Q: What is the target, and where does the binder sit?

A: It is uL18, a protein of the bacterial large ribosomal subunit. The binder, a nanobody, covers several strands and their adjoining loops. All structures and binding effects here are computed predictions rather than measurements.

Q: These are the sequences, each numbered sequentially, with no antibody scheme.

Target: MRADAKRAARVRRHGRVRKKVSGTADRPRLAVYRSNRHIYAQLVDDGAARTLASASDLALAEGDKKVRAKQVGATLAERARAAGVDRAVFDRGGRLYHGRVKELADGAREGGLHI

Starting nanobody: QVQLVESGGGLVQAGGSLRLSCAASGYTSSINLVGWFRQAPGKEREGVAAMFIGTGNPLYADSVKGRFTISRDKGKNTVYLQMDSLKPEDTATYYCAAITDRSRDRDFDHWGQGTQVTVSS

A model of the two together, with the target as the first chain:
């Protein structure tokens, strides 16, 4: 992690209010969640409180977690396209962008979603 | 903090139905995702269904799709798992879990104690 990012993370831990990412119908918010074994994602229009597309690896319970995460990203991109969405704003939420979350984002980009 | 309490488990014959409840208390407005998980004896805990609380959008494992339905009440403080067409393979301890705004790495870190579901032949 670069020094600037490390300092920003330290500031966040001391209670600084962070800027909230907001999604729209034409540029929804990509929010990613995970459990020990699974990863979950949605594209959300915050103004309408609607999920425009979602995906998870609940149906892909076998195999390497990072490989499955990349597949979830690709599935999300396919479903986004079916819903008429070709772009998103990634919701970091002050969280680190690596591991399974990065793999999901990479899969979505490879599937044609502009993040 | 958020506390989760499951209820509604029991013994049922194959083909029957049960409705599980997950009652949330504490800072429930911070909940982003609720998941149902199950663990059969000698097996690893597995995800069954989940709901993005802000939108109500559900996700399901293939093994339960079409038979189980996740839903919530008006207050969004109780999440349900309606389990229809139950099979002996569905026998397990069922847990609800949550991801909140305070969860590290957006991981499930709030868990209920579990409720037993037993499906007899």
């Amino acid at each position: 992690m670069r020094a600037d990012a490390k300092r920003a993370a330290r500031v966040r831990r001391h209670g600084r209010v962070r800027k909230k990412v907001s999604g729209t119908a034409d540029r929804p918010r990509l929010a990613v969640y995970r459990s020990n074994r699974h990863i979950y994602a949605q594209l959300v229009d915050d103004g309408a409180a609607r999920t425009l597309a979602s995906a998870s690896d609940l149906a892909l319970a076998e195999g390497d977690k990072k490989v499955r995460a990349k597949q979830v990203g690709a599935t999300l991109a396919e479903r986004a396209r079916a819903a008429g969405v070709d772009r998103a704003v990634f919701d970091r939420g002050g969280r680190l962008y690596h591991g399974r979350v990065k793999e999901l984002a990479d899969g979505a980009r490879e599937g044609g979603l502009h993040i | 903090q958020v506390q989760l309490v499951e209820s509604g488990g029991g013994l049922v014959q194959a083909g029957g139905s049960l409705r599980l409840s997950c009652a949330a208390s504490g800072y429930t407005s911070s909940i982003n995702l609720v998941g149902w998980f199950r663990q059969a004896p000698g097996k690893e805990r597995e995800g069954v269904a989940a709901m993005f609380i802000g939108t109500g959008n559900p996700l399901y494992a293939d093994s339960v799709k079409g038979r189980f339905t996740i839903s919530r009440d008006k207050g969004k403080n109780t999440v349900y798992l309606q389990m229809d067409s139950l099979k002996p393979e569905d026998t397990a301890t069922y847990y609800c879990a949550a991801i909140t705004d305070r969860s590290r790495d957006r991981d499930f870190d709030h868990w209920g104690q579990g409720t037993q579901v037993t499906v007899s032949s």

Substitutions are in the nanobody, and each mutant is compared with the template, the best design so far. In CDR3, Ser103 makes a backbone hydrogen bond to target Arg95. What is the expected affinity change for S103R?

A: A decrease. Arg103 finds no steady partner, and binder Asp105 loses its salt bridge to target Arg34. Extra positive charge may be unwelcome near these arginines.

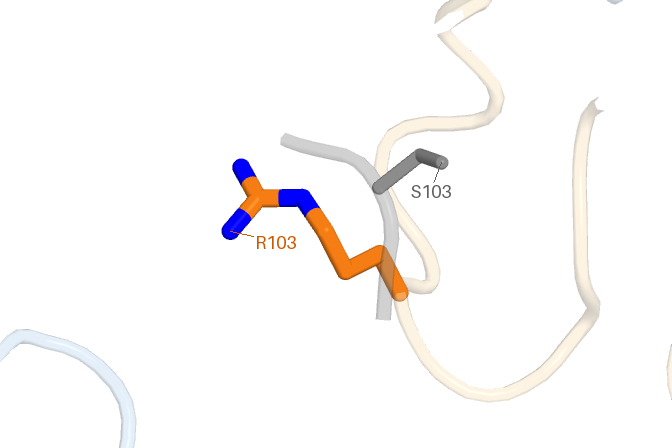
S103R, with no target residue near enough to draw; close-ups show old side chains gray, new ones orange and target residues blue. Here and below, any dashes link polar atoms that lie close in one sampled model; a bond that most other predictions lack is treated as absent in the text.

Q: Asn57 in CDR2 touches target Thr51 and hydrogen-bonds to Ser54; Ile99 in CDR3 rests on target Tyr33. Tighter or looser predicted binding after N57A+I99V?

A: Tighter, and this becomes the template. Both smaller residues keep their packing, though the Ser54 bond goes, and framework Gly47 gains a backbone hydrogen bond to target His38. Trimming may let the nanobody settle better, but neither substitution can be credited alone.

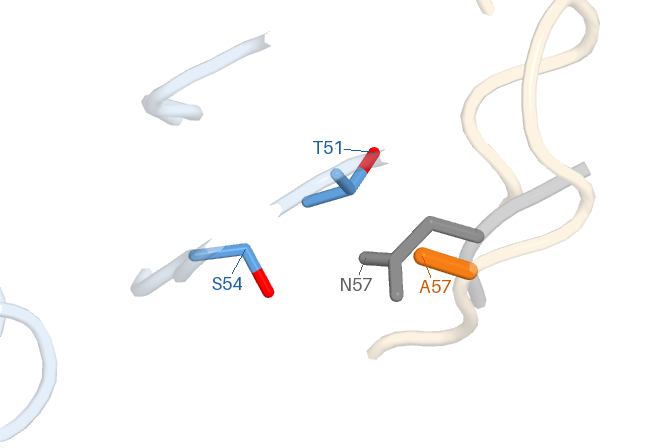
N57A beside target Thr51 and Ser54.

Q: Phe52 in CDR2 lies against target Tyr33, Ala41, Gln42 and Ser54, and Ser103 still bonds to target Arg95. Is F52Y+S103D predicted to bind less or more avidly?

A: Far less avidly. Tyr52 adds a hydrogen bond to target Ala41's backbone, but Asp103 has no steady contact and the bond to target His38 disappears. Burying a hydroxyl may cost more than it returns, though Asp103 could also be responsible.

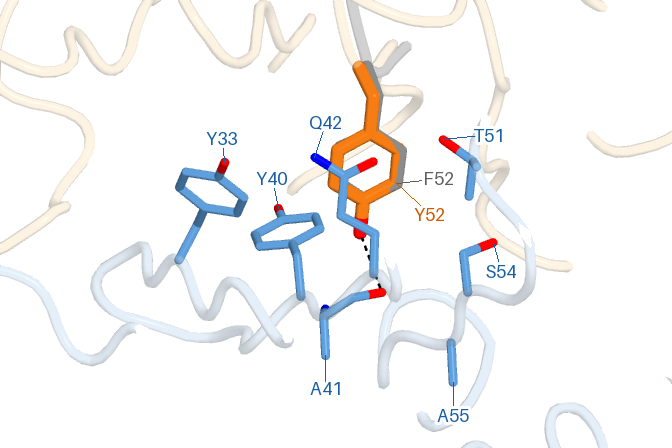
F52Y among target Tyr33, Ala41, Gln42 and Ser54.

Q: Leu59 in CDR2 covers target Tyr40, Ser54, Ala55 and Ser56. Asp105 forms a salt bridge with target Arg34 and touches Arg95. Is L59I+D105M predicted to be better, worse or a tie?

A: Much worse. Ile59 trades target Ser54 and Ala55 for Leu58, while Met105 has a backbone hydrogen bond to Arg34 in place of the salt bridge. Either the altered shape or the missing charge could hurt.

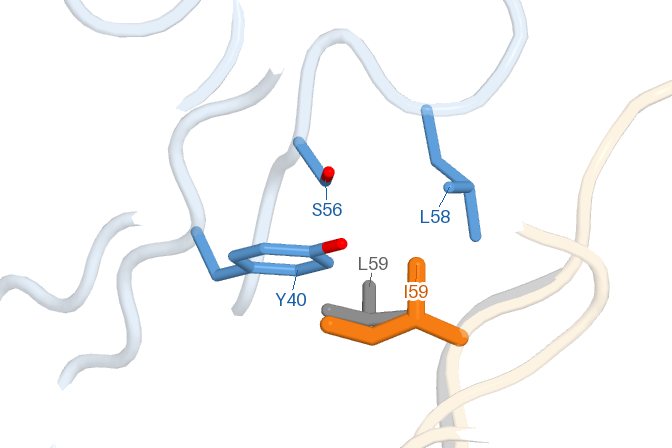
L59I near target Tyr40, Ser56 and Leu58, with the template laid onto the new pose.

Q: Arg106 in CDR3 packs against target Tyr33, pairs backbones with Arg34, and bonds to Asp91 through both charge and backbone, close to the like-charged Arg29 and Arg95. Predicted gain, loss or no change from R106L?

A: A large loss. Leu106 keeps the Tyr33 and Arg34 contacts and touches target Val32, but loses Asp91. This spot probably wants a side chain that can donate hydrogen bonds.

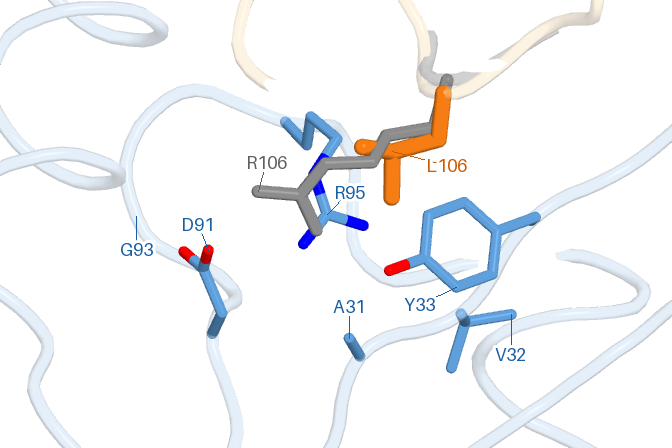
R106L near target Val32, Tyr33, Asp91 and Arg95.

Q: Leu33 in CDR1 touches target Tyr33 and Tyr40. Phe108 in CDR3 pairs backbones with target Arg34 and packs against it, Ser35 and Tyr40. How is affinity expected to change with L33G+F108N?

A: It falls sharply, and no reliable bound arrangement emerges, so new contacts are unknown. Removing two hydrophobic side chains around target Tyr40 plausibly hollows out the interface.

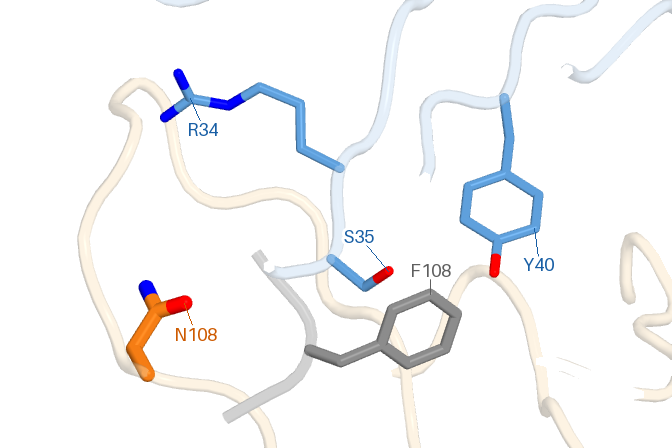
F108N by target Arg34, Ser35 and Tyr40, with the mutant laid onto the template's pose.

Q: Gly54 in CDR2 only grazes target Ala49. Does the model give tighter or looser binding after G54L?

A: Tighter, making it the new template. Leu54 packs against Ala49, probably covering surface that glycine leaves bare. The gain comes even though binder Glu44 loses its salt bridge to target Arg37 and Ser103 its bond to target Arg95.

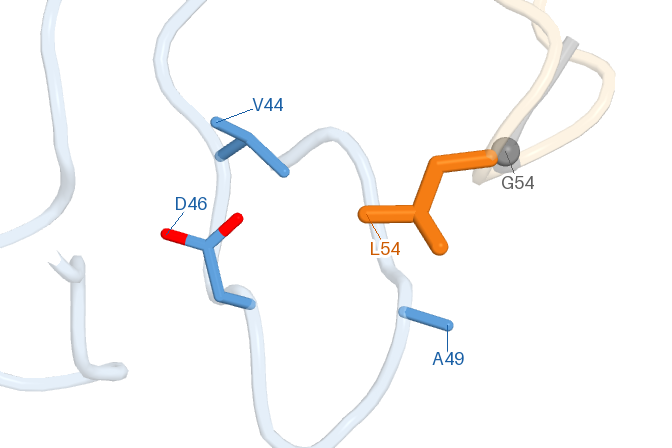
G54L near target Val44, Asp46 and Ala49.

Q: Thr55 in CDR2 touches target Ala49, Arg50 and Thr51, hydrogen-bonding to the last, while Phe108 sits as before. Is T55F+F108W expected to bind less or more avidly?

A: Much less avidly. Phe55 keeps only packing against Thr51, and Trp108 keeps target Ser35 and Tyr40 but loses the backbone pairing with Arg34. The rings may be too bulky to preserve those hydrogen bonds.

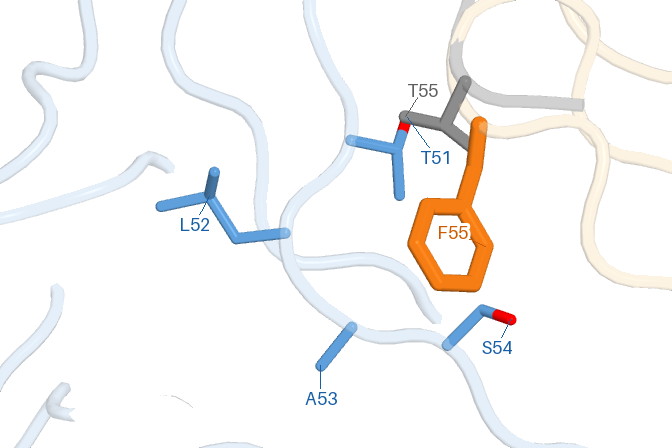
T55F by target Thr51 and Ser54, with the template laid onto the new pose.

Q: Asn32 in CDR1 just brushes target Tyr33, and Phe52 contacts target Tyr33, Gln42 and Ser54. Better, worse or a tie in the prediction for N32R+F52Y?

A: Far worse. Arg32 packs against Tyr33 but approaches the positive target Lys20. Tyr52 again bonds to target Ala41's backbone, and leaves Ser54. Repulsion and the added hydroxyl are both suspects.

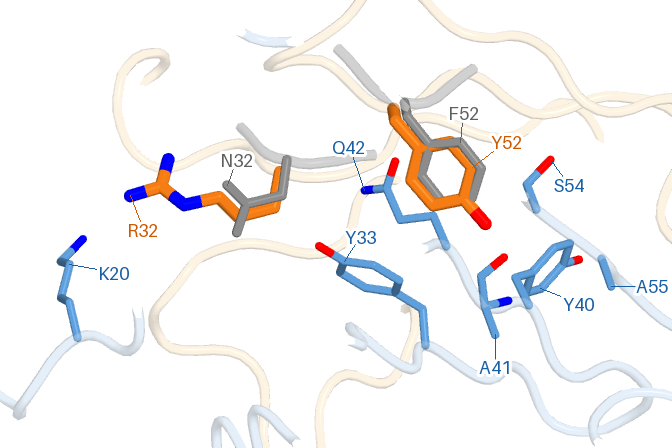
N32R+F52Y near target Lys20, Tyr33, Ala41 and Gln42.

Q: Asp101 in CDR3 forms a salt bridge with target Lys20, and Phe52 has those same neighbours. Computed gain, loss or no change from F52Y+D101Y?

A: A large loss. Tyr101 merely rests against Lys20, while Tyr52 bonds to target Arg29 and trades Ser54 for Val44. Each F52Y mutant fares badly and loses binder Leu59's contact with target Ala55, which implicates the tyrosine without isolating it.

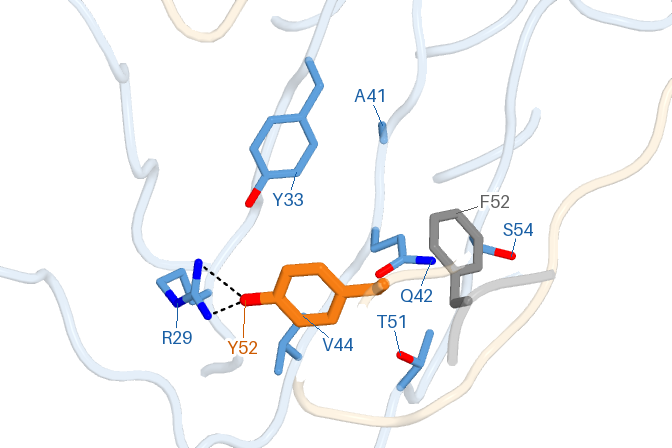
F52Y among target Arg29, Tyr33, Gln42 and Val44.

Q: Leu54 leans on target Ala49. What affinity change is expected for L54V?

A: None to speak of, so leucine stays. Valine hardly reaches Ala49, suggesting that a modest hydrophobic side chain suffices and close packing there is not the whole explanation.

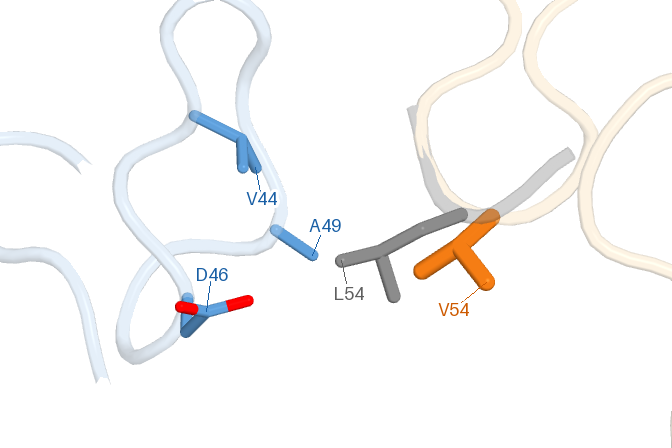
L54V near target Val44, Asp46 and Ala49.

Q: Val99 and Arg106 both touch target Tyr33, and Arg106 retains its links to target Arg34 and Asp91. Tighter or looser predicted binding after V99T+R106D?

A: Much looser. Both keep Tyr33, and Asp106 keeps the backbone pairing and forms a salt bridge with target Arg95. However, aspartate donates no side-chain hydrogen bond and may repel target Asp91, while threonine brings polarity to a hydrophobic contact.

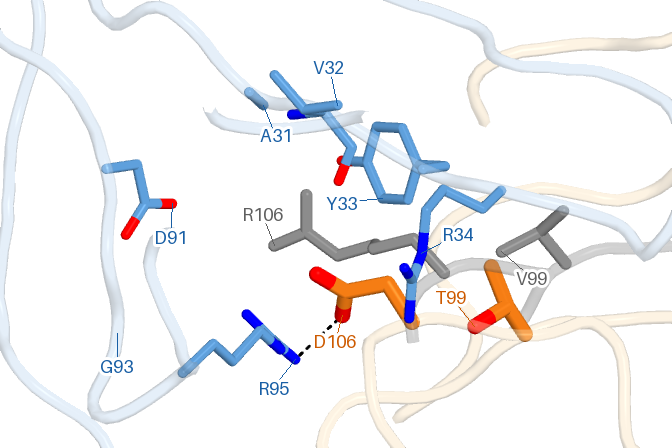
V99T+R106D near target Tyr33, Arg34, Asp91 and Arg95.

Q: Asp107 in CDR3 forms a salt bridge with target Arg34, next to Arg106 and its bridge to target Asp91. Is R106H+D107S modelled as binding less or more avidly?

A: About equally avidly, and the template stands. Both bridges go, but His106 hydrogen-bonds to target Val32's backbone, keeping Tyr33 and the Arg34 pairing, while Ser107 touches Arg34. The new bond may compensate.

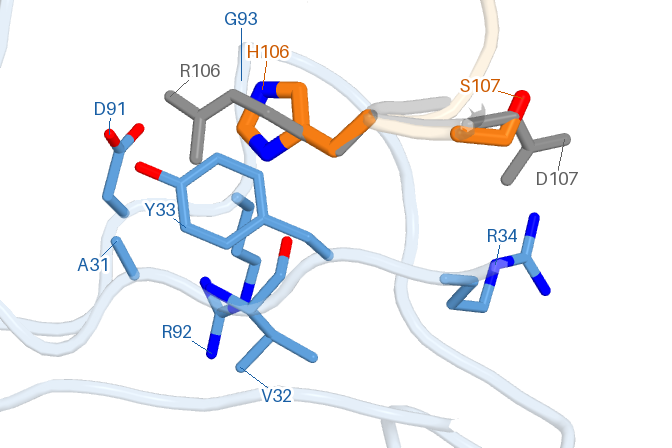
R106H+D107S near target Val32, Tyr33, Arg34 and Asp91.

Q: Phe52 still meets target Tyr33, Gln42 and Ser54, and Phe108 target Arg34, Ser35 and Tyr40. Is F52L+F108Y predicted to be better, worse or a tie?

A: Far worse. Leu52 loses Ser54, Tyr108 loses both contacts with Arg34, and binder Leu33, Leu54 and Thr55 each lose packing. Phenylalanine's shape seems to matter at one or both positions.

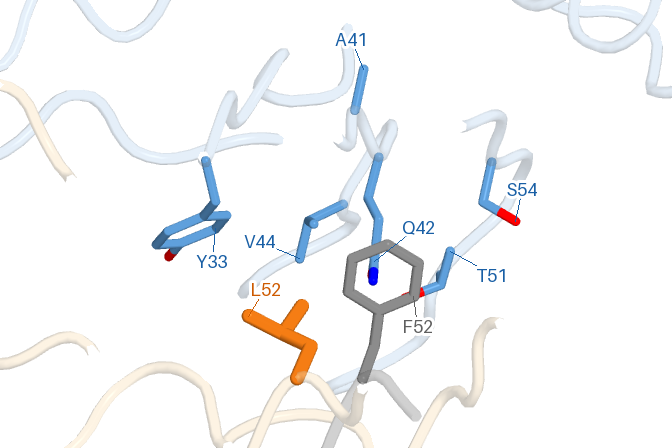
F52L among target Tyr33, Gln42 and Ser54.

Q: Pro58 in CDR2 has no lasting target contact. Arg106 holds target Tyr33, Arg34 and Asp91, near the positive Arg29. Predicted gain, loss or no change from P58T+R106N?

A: A gain, and this becomes the template. Asn106 gives up Asp91, keeps Tyr33 and Arg34, hydrogen-bonds to target Val32's backbone and packs against Arg95. A neutral donor plausibly suits these positive surroundings. Thr58 has no steady contact either, but could contribute by changing the loop.

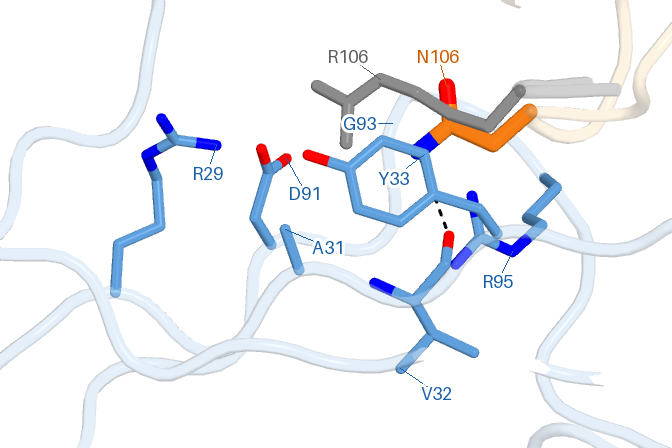
R106N near target Arg29, Val32, Tyr33, Asp91 and Arg95.

Q: Asp101 still pairs with target Lys20. What is the expected affinity change for D101Q?

A: Essentially none, so aspartate stays. Gln101 makes no steady contact, suggesting that this salt bridge adds little.

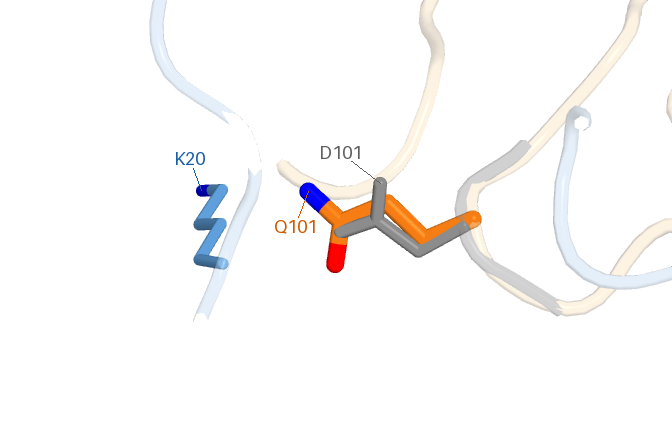
D101Q beside target Lys20.

Q: Which design comes out best overall?

A: The one carrying G54L+N57A+P58T+I99V+R106N, predicted to bind far better than the start, with a confidently modelled interface.

Its sequence: QVQLVESGGGLVQAGGSLRLSCAASGYTSSINLVGWFRQAPGKEREGVAAMFILTGATLYADSVKGRFTISRDKGKNTVYLQMDSLKPEDTATYYCAAVTDRSRDNDFDHWGQGTQVTVSS

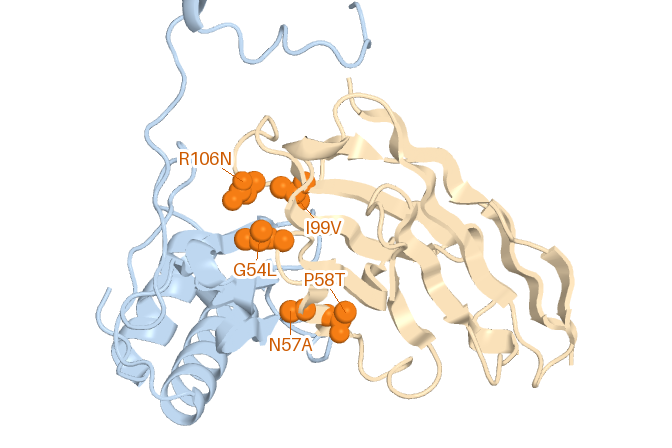
The final complex, target pale blue and binder pale orange, with side chains that differ from the start as orange spheres.

Q: What does this target want from a binder?

A: The predictions favor hydrophobic cover around target Tyr33 and Tyr40, supplied by binder Leu33, Phe52, Val99 and Phe108, and backbone pairing with target Arg34 through binder positions 106 and 108. Position 106 does best with a hydrogen-bond donor, asparagine in the best design. In CDR2, they favor leucine or valine at 54, Thr55 bonded to target Thr51, a small residue at 57, and Leu59.

They disfavor leucine at 106 and arginine at 103. Replacing either phenylalanine, enlarging Thr55, or introducing Arg32 or Asp106 also looks risky, though that evidence comes from paired substitutions. An extra hydrogen bond or salt bridge is no assurance of tighter predicted binding.